# Mutating a minibinder against a bacterial YdhG-like protein

The starting design was a helical minibinder of 90 residues that lay with its third helix against the target, a bacterial YdhG-like domain-containing protein. All structures and binding effects described here came from calculation, not experiment.

Target sequence: MQYDANSPEAYMEMIPEDRKAAMSRLRDTFLQHLPKGFEEGMSYGMIGYVVPHSIYPDGYHCNPKQALPFISIASQKNFIALYHMGIYADPALLNWFQTEYAIRVPVKLDMGKSCIRFKKTEHIPFDLLAELAGKMRVEDWIQLYEKNYKR

Starting binder: MSKEAREELREFLEERREAARDSGYDDLYDEIAEELLELFERFGLDSDIFIAYILEMLVDNFLDRFIDALEKKDKRKARRLIDEFLDKLD

In silico complex, binder last:
């Protein structure tokens, strides 16, 4: 669900009680394991992790006033969603994530065209997501973005 | 968004708003989501992964509210939600 929240803290207050523990742990996972340079904030009604304009002044090429997005998380009605903007442009990373997910999680990976969906909070693989968070430094994401999306 | 794309999206969503249904609303969510994403692809609205990301997020947010309105038989709210959704795609 989209919530009218001006901060991640306000967002966390608005989501259903049974989603708060999982979403809080997701925030902690990304805050602890994302490489230096990414910043947490609100983007499109979701909690987002972006490359700030102080590091990448160009921002998102379709809307330069928007900082370059990297990861977003949301409590949707029927699932928790994780949007990872880089995974689909990096075949080795995608294959690694899919392989590790199949080993560690007892249910089939549910990936949309841009997102990863977790229908049961008990199946969220926080350790795997911590590894995923650390796979791409800010510089690597900028390079991948410019190679694959900016042109 | 082209006038043709907007009209076809509206027609599809209005058809789902008018359809009678007693159950299967979780299945309806997936059916509408899949069809919307196919329509976006046909009209070239999902031209890169970032646009696809924004569109999928907008669809998910819309469908949560739209399906709830249909379950409650609130067809006036469902129509308002269609209007709001199409405006956001511009």
């Amino acid at each position: 669900m989209q919530y009218d929240a001006n901060s991640p803290e306000a967002y966390m207050e608005m989501i259903p009680e049974d989603r708060k523990a999982a979403m809080s742990r997701l925030r902690d996972t990304f805050l602890q394991h994302l490489p230096k340079g990414f910043e947490e904030g609100m983007s499109y009604g979701m909690i987002g992790y972006v490359v700030p304009h102080s590091i990448y002044p160009d921002g998102y090429h379709c809307n330069p006033k928007q900082a370059l997005p990297f990861i977003s998380i949301a409590s949707q009605k029927n699932f928790i969603a994780l949007y990872h903007m880089g995974i689909y442009a990096d075949p080795a990373l995608l294959n690694w994530f899919q392989t590790e997910y199949a080993i560690r999680v007892p249910v089939k990976l549910d990936m949309g065209k841009s997102c990863i969906r977790f229908k049961k909070t008990e199946h969220i693989p926080f350790d795997l997501l911590a590894e995923l968070a650390g796979k791409m430094r800010v510089e690597d994401w900028i390079q991948l973005y410019e190679k694959n999306y900016k042109r | 968004m082209s006038k043709e794309a907007r009209e076809e999206l509206r027609e599809f969503l209005e058809e789902r708003r008018e359809a009678a249904r007693d159950s299967g609303y979780d299945d309806l969510y997936d059916e509408i989501a899949e069809e919307l994403l196919e329509l976006f692809e046909r009209f070239g609205l999902d031209s890169d992964i970032f646009i696809a990301y924004i569109l999928e997020m907008l669809v998910d947010n819309f469908l949560d509210r739209f399906i709830d309105a249909l379950e409650k038989k609130d067809k006036r709210k469902a129509r308002r939600l269609i209007d709001e959704f199409l405006d956001k795609l511009d």

At one end of helix 3, binder I49 and F50 sat against a largely aromatic patch of the target. In the middle, binder Y53, E56 and D60 made hydrogen bonds, while I54 and M57 leaned on target Y44. Farther along, binder D64 reached the target backbone. Each trial altered the baseline, the best design up to that point.

## Trial 1: F50L and E71N

Binder F50 nestled among target Y60, P69, M85, W141, Y145 and Y149, while binder E71 grazed target K77. With F50L and E71N, predicted affinity fell. The variant could not be placed reliably on the target, so contacts offered no explanation, and neither mutation could be blamed alone.

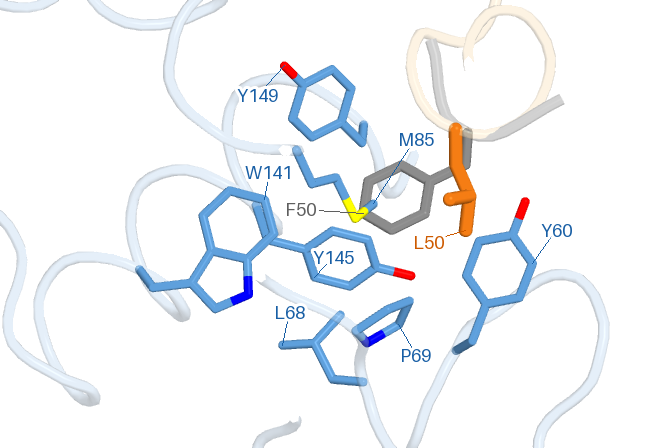
F50L beside target Y60, M85, W141, Y145 and Y149, with the old side chain gray, the new one orange and target residues blue. In every panel, a dashed line is a polar contact in that particular model; the text goes by what most predictions agree on, which may be fewer bonds.

## Trial 2: I49F and E56Y

Binder I49 touched target Y88 and Y149. Binder E56 hydrogen-bonded to target K113 and S114 and formed a salt bridge with R117. Making both aromatic was disfavored by the calculation. No dependable binding geometry emerged, leaving open whether added bulk or lost polar bonds mattered.

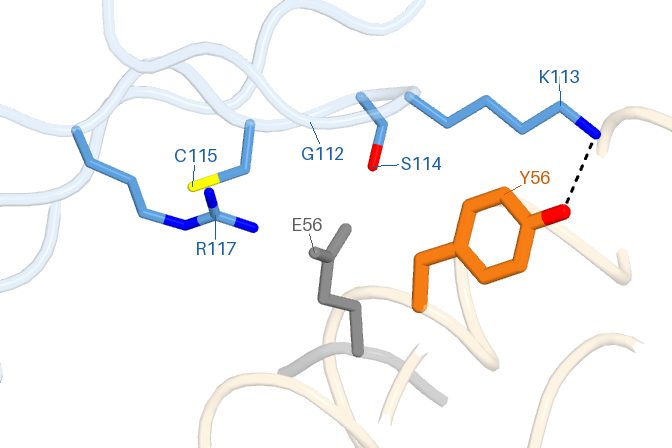
E56Y beside target G112, K113, S114, C115 and R117.

## Trial 3: F50V and E71Q

Binder F50, in the aromatic patch, became valine, and binder E71, at the edge of target K77, became glutamine. Predicted affinity was about unchanged, and the baseline stayed. V50 still met target Y60, M85, Y145 and Y149 but missed P69 and W141. New contacts, including binder Y53 with target P69, may have compensated.

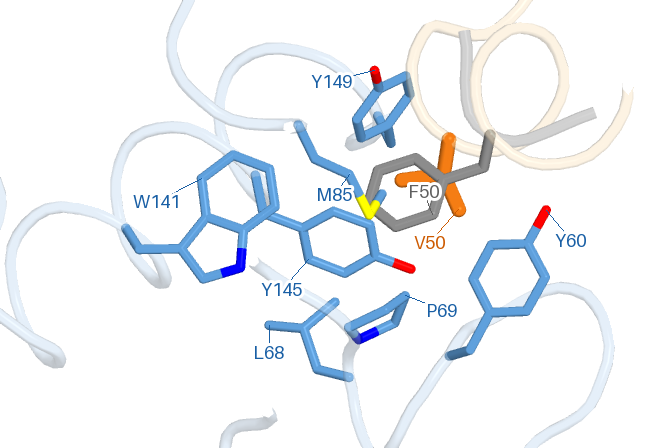
F50V among target Y60, P69, M85, W141, Y145 and Y149.

## Trial 4: I49K

This mutation put a positive charge where binder I49 rested on target Y88 and Y149. The variant was predicted to bind about as well and was not kept. K49 retained target Y149, and binder Y53 picked up target Y88. Lysine's long hydrocarbon stem probably replaced part of the isoleucine surface.

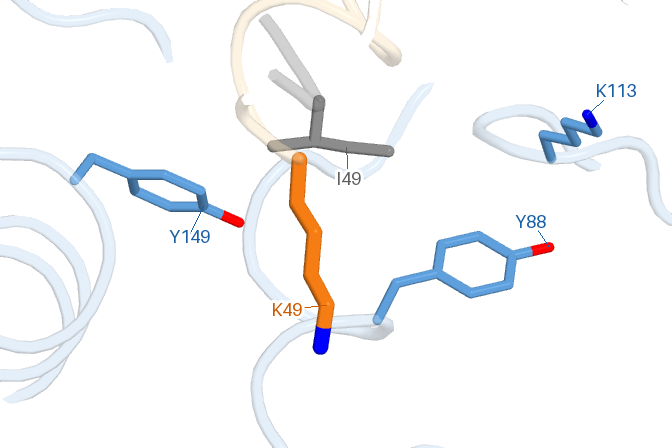
I49K near target Y88, K113 and Y149.

## Trial 5: M57K

Binder M57, midway along helix 3, lay against target Y44 and M46. With lysine there, predicted affinity decreased. The model gave no trustworthy placement, but a plausible cause was the cost of removing water from a charge pressed against these largely nonpolar side chains.

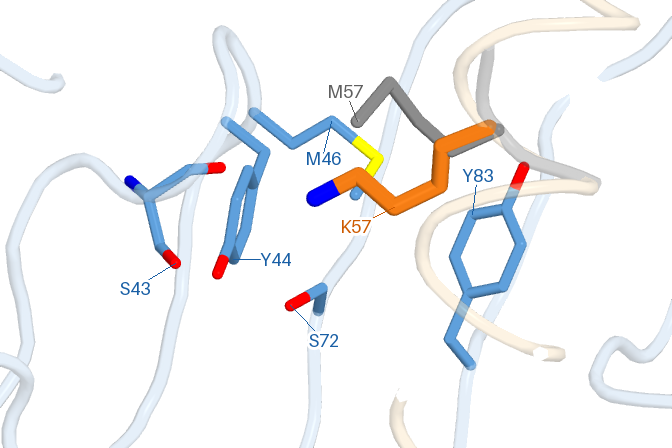
M57K, laid onto the earlier design's pose, near target Y44, M46 and Y83.

## Trial 6: E41R and D48L

Binder E41 in helix 2 had no lasting target contact, and D48, in the loop before helix 3, only brushed target H61. The pair was computed to be unfavorable. Its position on the target was uncertain and the cause unresolved, although removing two acids could have disturbed the binder's own electrostatics.

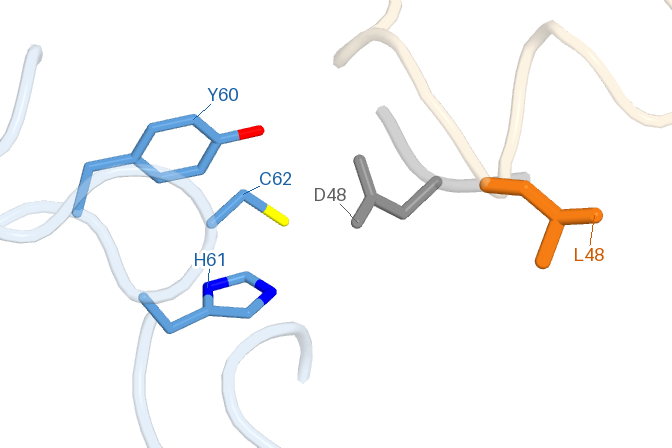
D48L, laid onto the earlier design's pose, near target Y60, H61 and C62.

## Trial 7: L39I and I54D

Binder L39 in helix 2 did not engage the target, whereas I54 in helix 3 touched target Y44. Predicted affinity rose sharply, and both mutations entered the baseline.

I39 remained out of contact, but D54 lay against target Y44 and Y60 and hydrogen-bonded to both. The backbone of binder F50 also gained a hydrogen bond to target Y60. Tyrosine offers a hydroxyl as well as a ring, so the aspartate probably satisfied polar groups that isoleucine could not. This trial alone did not separate the two mutations.

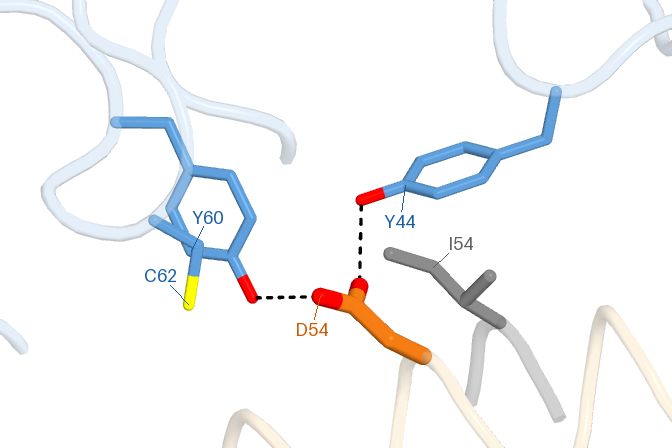
I54D beside target Y44, Y60 and C62.

## Trial 8: I49F and F50L

In the new baseline, binder I49 touched target Y88 and A89, and binder F50 met target H61, M85, W141, Y145, N148 and Y149. The double mutant was predicted to bind worse. F49 contacted target A89 and N148, while L50 kept only H61, M85 and Y149 and lost the backbone bond to target Y60. The pair may have seated this end of the helix poorly. Ring loss alone was a doubtful explanation, since valine had been tolerated at position 50.

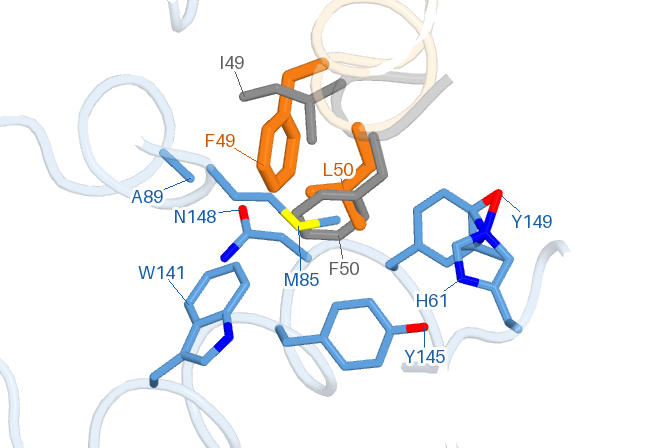
I49F and F50L among target H61, M85, A89, W141, Y145, N148 and Y149.

## Trial 9: D64E and R65I

Binder D64 hydrogen-bonded to the backbones of target M1 and K77, and its neighbor R65 skimmed target M1 and Q2. The calculation disfavored the two mutations. E64 kept the bond to target K77 but lost M1, and I65 found no steady partner. Glutamate's extra methylene may have spoiled the spacing, though the loss of arginine could also have contributed.

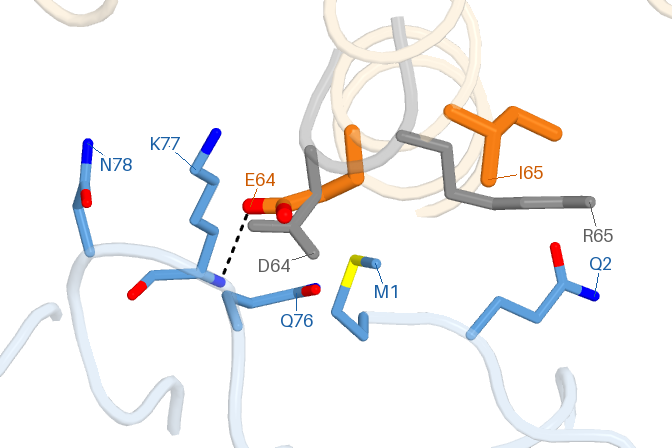
D64E and R65I near target M1, Q2, Q76 and K77.

## Trial 10: D54L

Leucine replaced binder D54, the hydrogen-bond partner of target Y44 and Y60. Predicted affinity fell steeply. L54 merely touched target Y44, as the original isoleucine had. Because binder I39 was still present, this result pointed to the aspartate, and probably its hydrogen bonds, as the main source of the gain in trial 7.

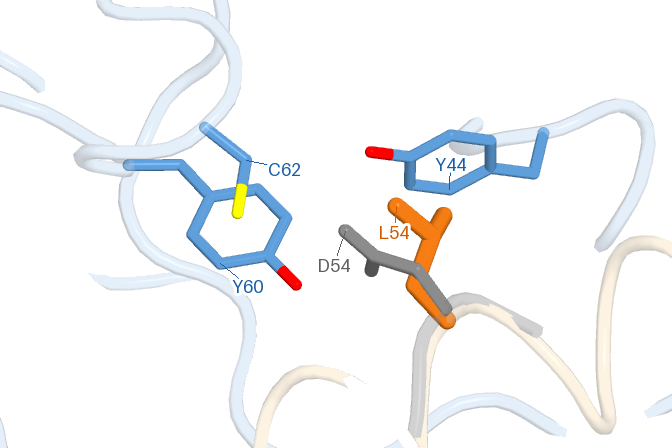
D54L beside target Y44, Y60 and C62.

## Trial 11: K88W

Binder K88 in helix 4 made only glancing contact with target Q2. Tryptophan there was computed to be unfavorable. W88 found no regular partner, while binder D26 lost a hydrogen bond to target N78 and binder D68 lost touch with target M1. The effect was probably indirect.

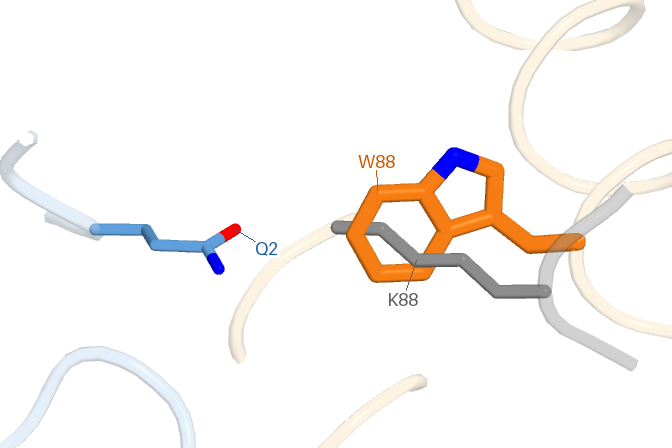
K88W near target Q2.

## Trial 12: D60Y

Binder D60 in helix 3 touched target Y83 and hydrogen-bonded to it. With tyrosine in its place, predicted affinity increased greatly, and D60Y joined the baseline.

The new binder Y60 lay against target F79, C115 and R117 and hydrogen-bonded to R117. Nearby, binder D64 gained a hydrogen bond to target Q76. The ring probably covered surface beyond the reach of aspartate while still supplying a polar group.

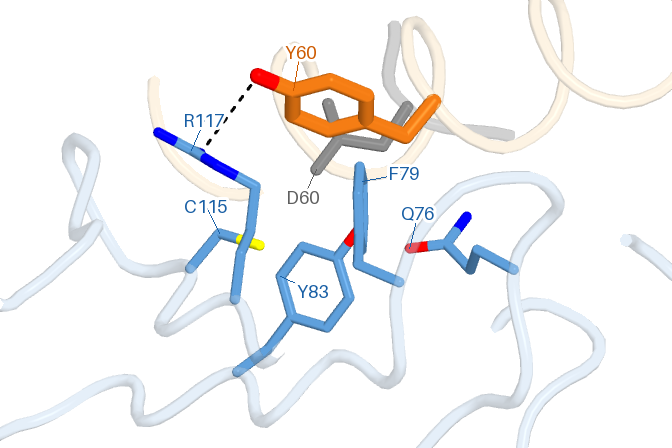
D60Y among target Q76, F79, Y83, C115 and R117.

## Trial 13: Y29R and L55I

Binder Y29 reached from helix 2 to target K77, N78 and F79, while binder L55 in helix 3 had no consistent target contact. This variant was predicted to bind worse. R29 hydrogen-bonded to target N78 but gave up K77 and F79, and I55 stayed off the interface. The new bond may not have repaid the lost ring packing, although L55I could also have altered the binder internally.

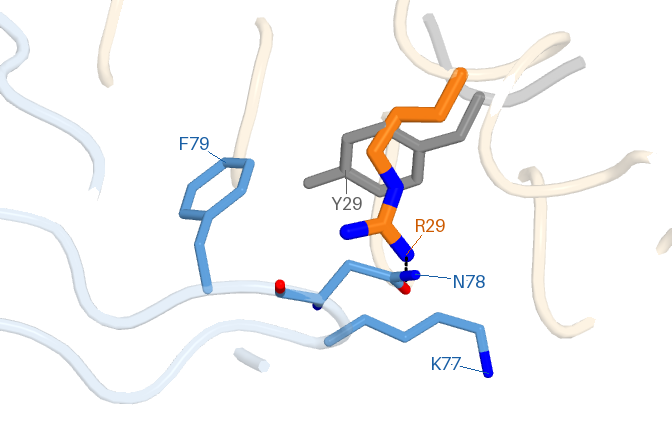
Y29R beside target K77, N78 and F79.

## Trial 14: E56T

Binder E56 hydrogen-bonded to the backbone of target K113, S114 and C115 and paired with the charge of R117. Threonine left predicted affinity roughly level, and E56 was retained. T56 only grazed target Y83, S114 and C115, but binder Y53 gained contacts with target Y44, Y83 and H84. That repacking may have offset the loss, or the glutamate's bonds may have barely repaid the cost of shedding water.

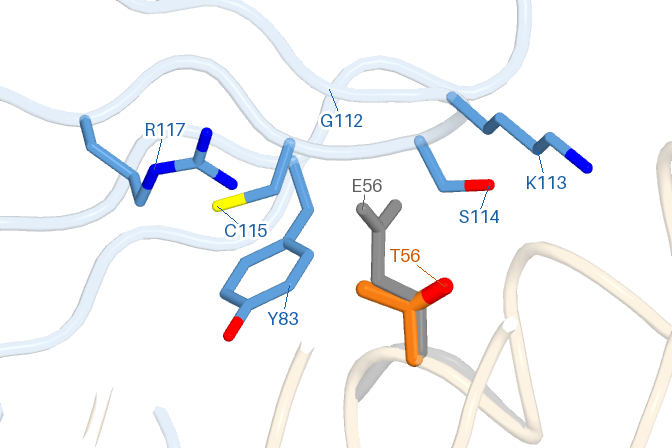
E56T near target Y83, K113, S114, C115 and R117.

## Trial 15: Y60F and D64S

Binder Y60 contacted target F79, C115 and R117, and binder D64 hydrogen-bonded to target M1, Q76 and K77. Trimming both was strongly disfavored by the calculation. Without a hydroxyl, F60 lost the bond to target R117 and lay against Q76 and F79, while S64 touched only target M1. The missing hydrogen bonds were the likely cause, but each mutation's share was unknown.

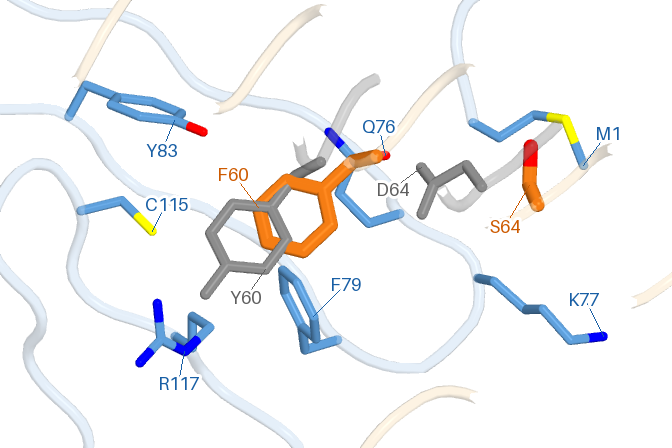
Y60F and D64S near target M1, Q76, K77, F79, C115 and R117.

## Trial 16: Y25F and K88A

Binder Y25 in helix 2 had no persistent target contact, and K88 in helix 4 scarcely reached target Q2. Predicted affinity rose, and both mutations were kept. Neither F25 nor A88 steadily touched the target, so the contacts did not explain the gain.

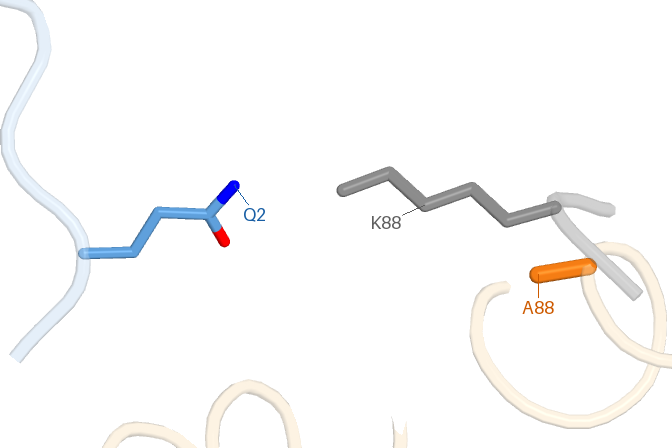
K88A near target Q2.

## The design with Y25F, L39I, I54D, D60Y and K88A

Trial 16 gave the best design overall. It was predicted to bind far better than the start, and its interface was modelled with confidence.

Final binder: MSKEAREELREFLEERREAARDSGFDDLYDEIAEELLEIFERFGLDSDIFIAYDLEMLVYNFLDRFIDALEKKDKRKARRLIDEFLDALD

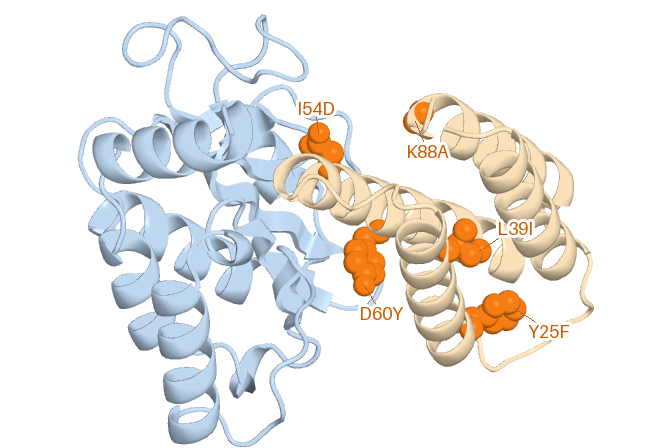
The whole final complex, with the target pale blue, the binder pale orange and side chains that differ from the start as orange spheres.

## What the predictions favored

The predictions favored an interface carried by helix 3, with the clearest preferences at two binder positions. Position 54 called for aspartate, able to accept hydrogen bonds from target Y44 and Y60. Position 60 called for tyrosine, able to cover target F79 and C115 and bond to R117. Around these, the favored binder kept nonpolar M57 against target Y44 and M46. It also kept the short acid D64 by target M1, Q76 and K77 and the ring of Y29 by target F79, though both were tested only in paired mutations. Binder Y53 made broad contacts but was never varied.

Binder F50 filled the aromatic patch, yet a variant with valine was tolerated, as were lysine at 49 and threonine at 56, so extensive contacts did not always make a residue essential. The calculations argued against an aliphatic side chain at binder position 54, lysine at 57 and tryptophan at 88. With less certainty about the individual mutation, they also argued against phenylalanine at 49, leucine at 50, removing the hydroxyl at 60, and lengthening or removing the acid at 64.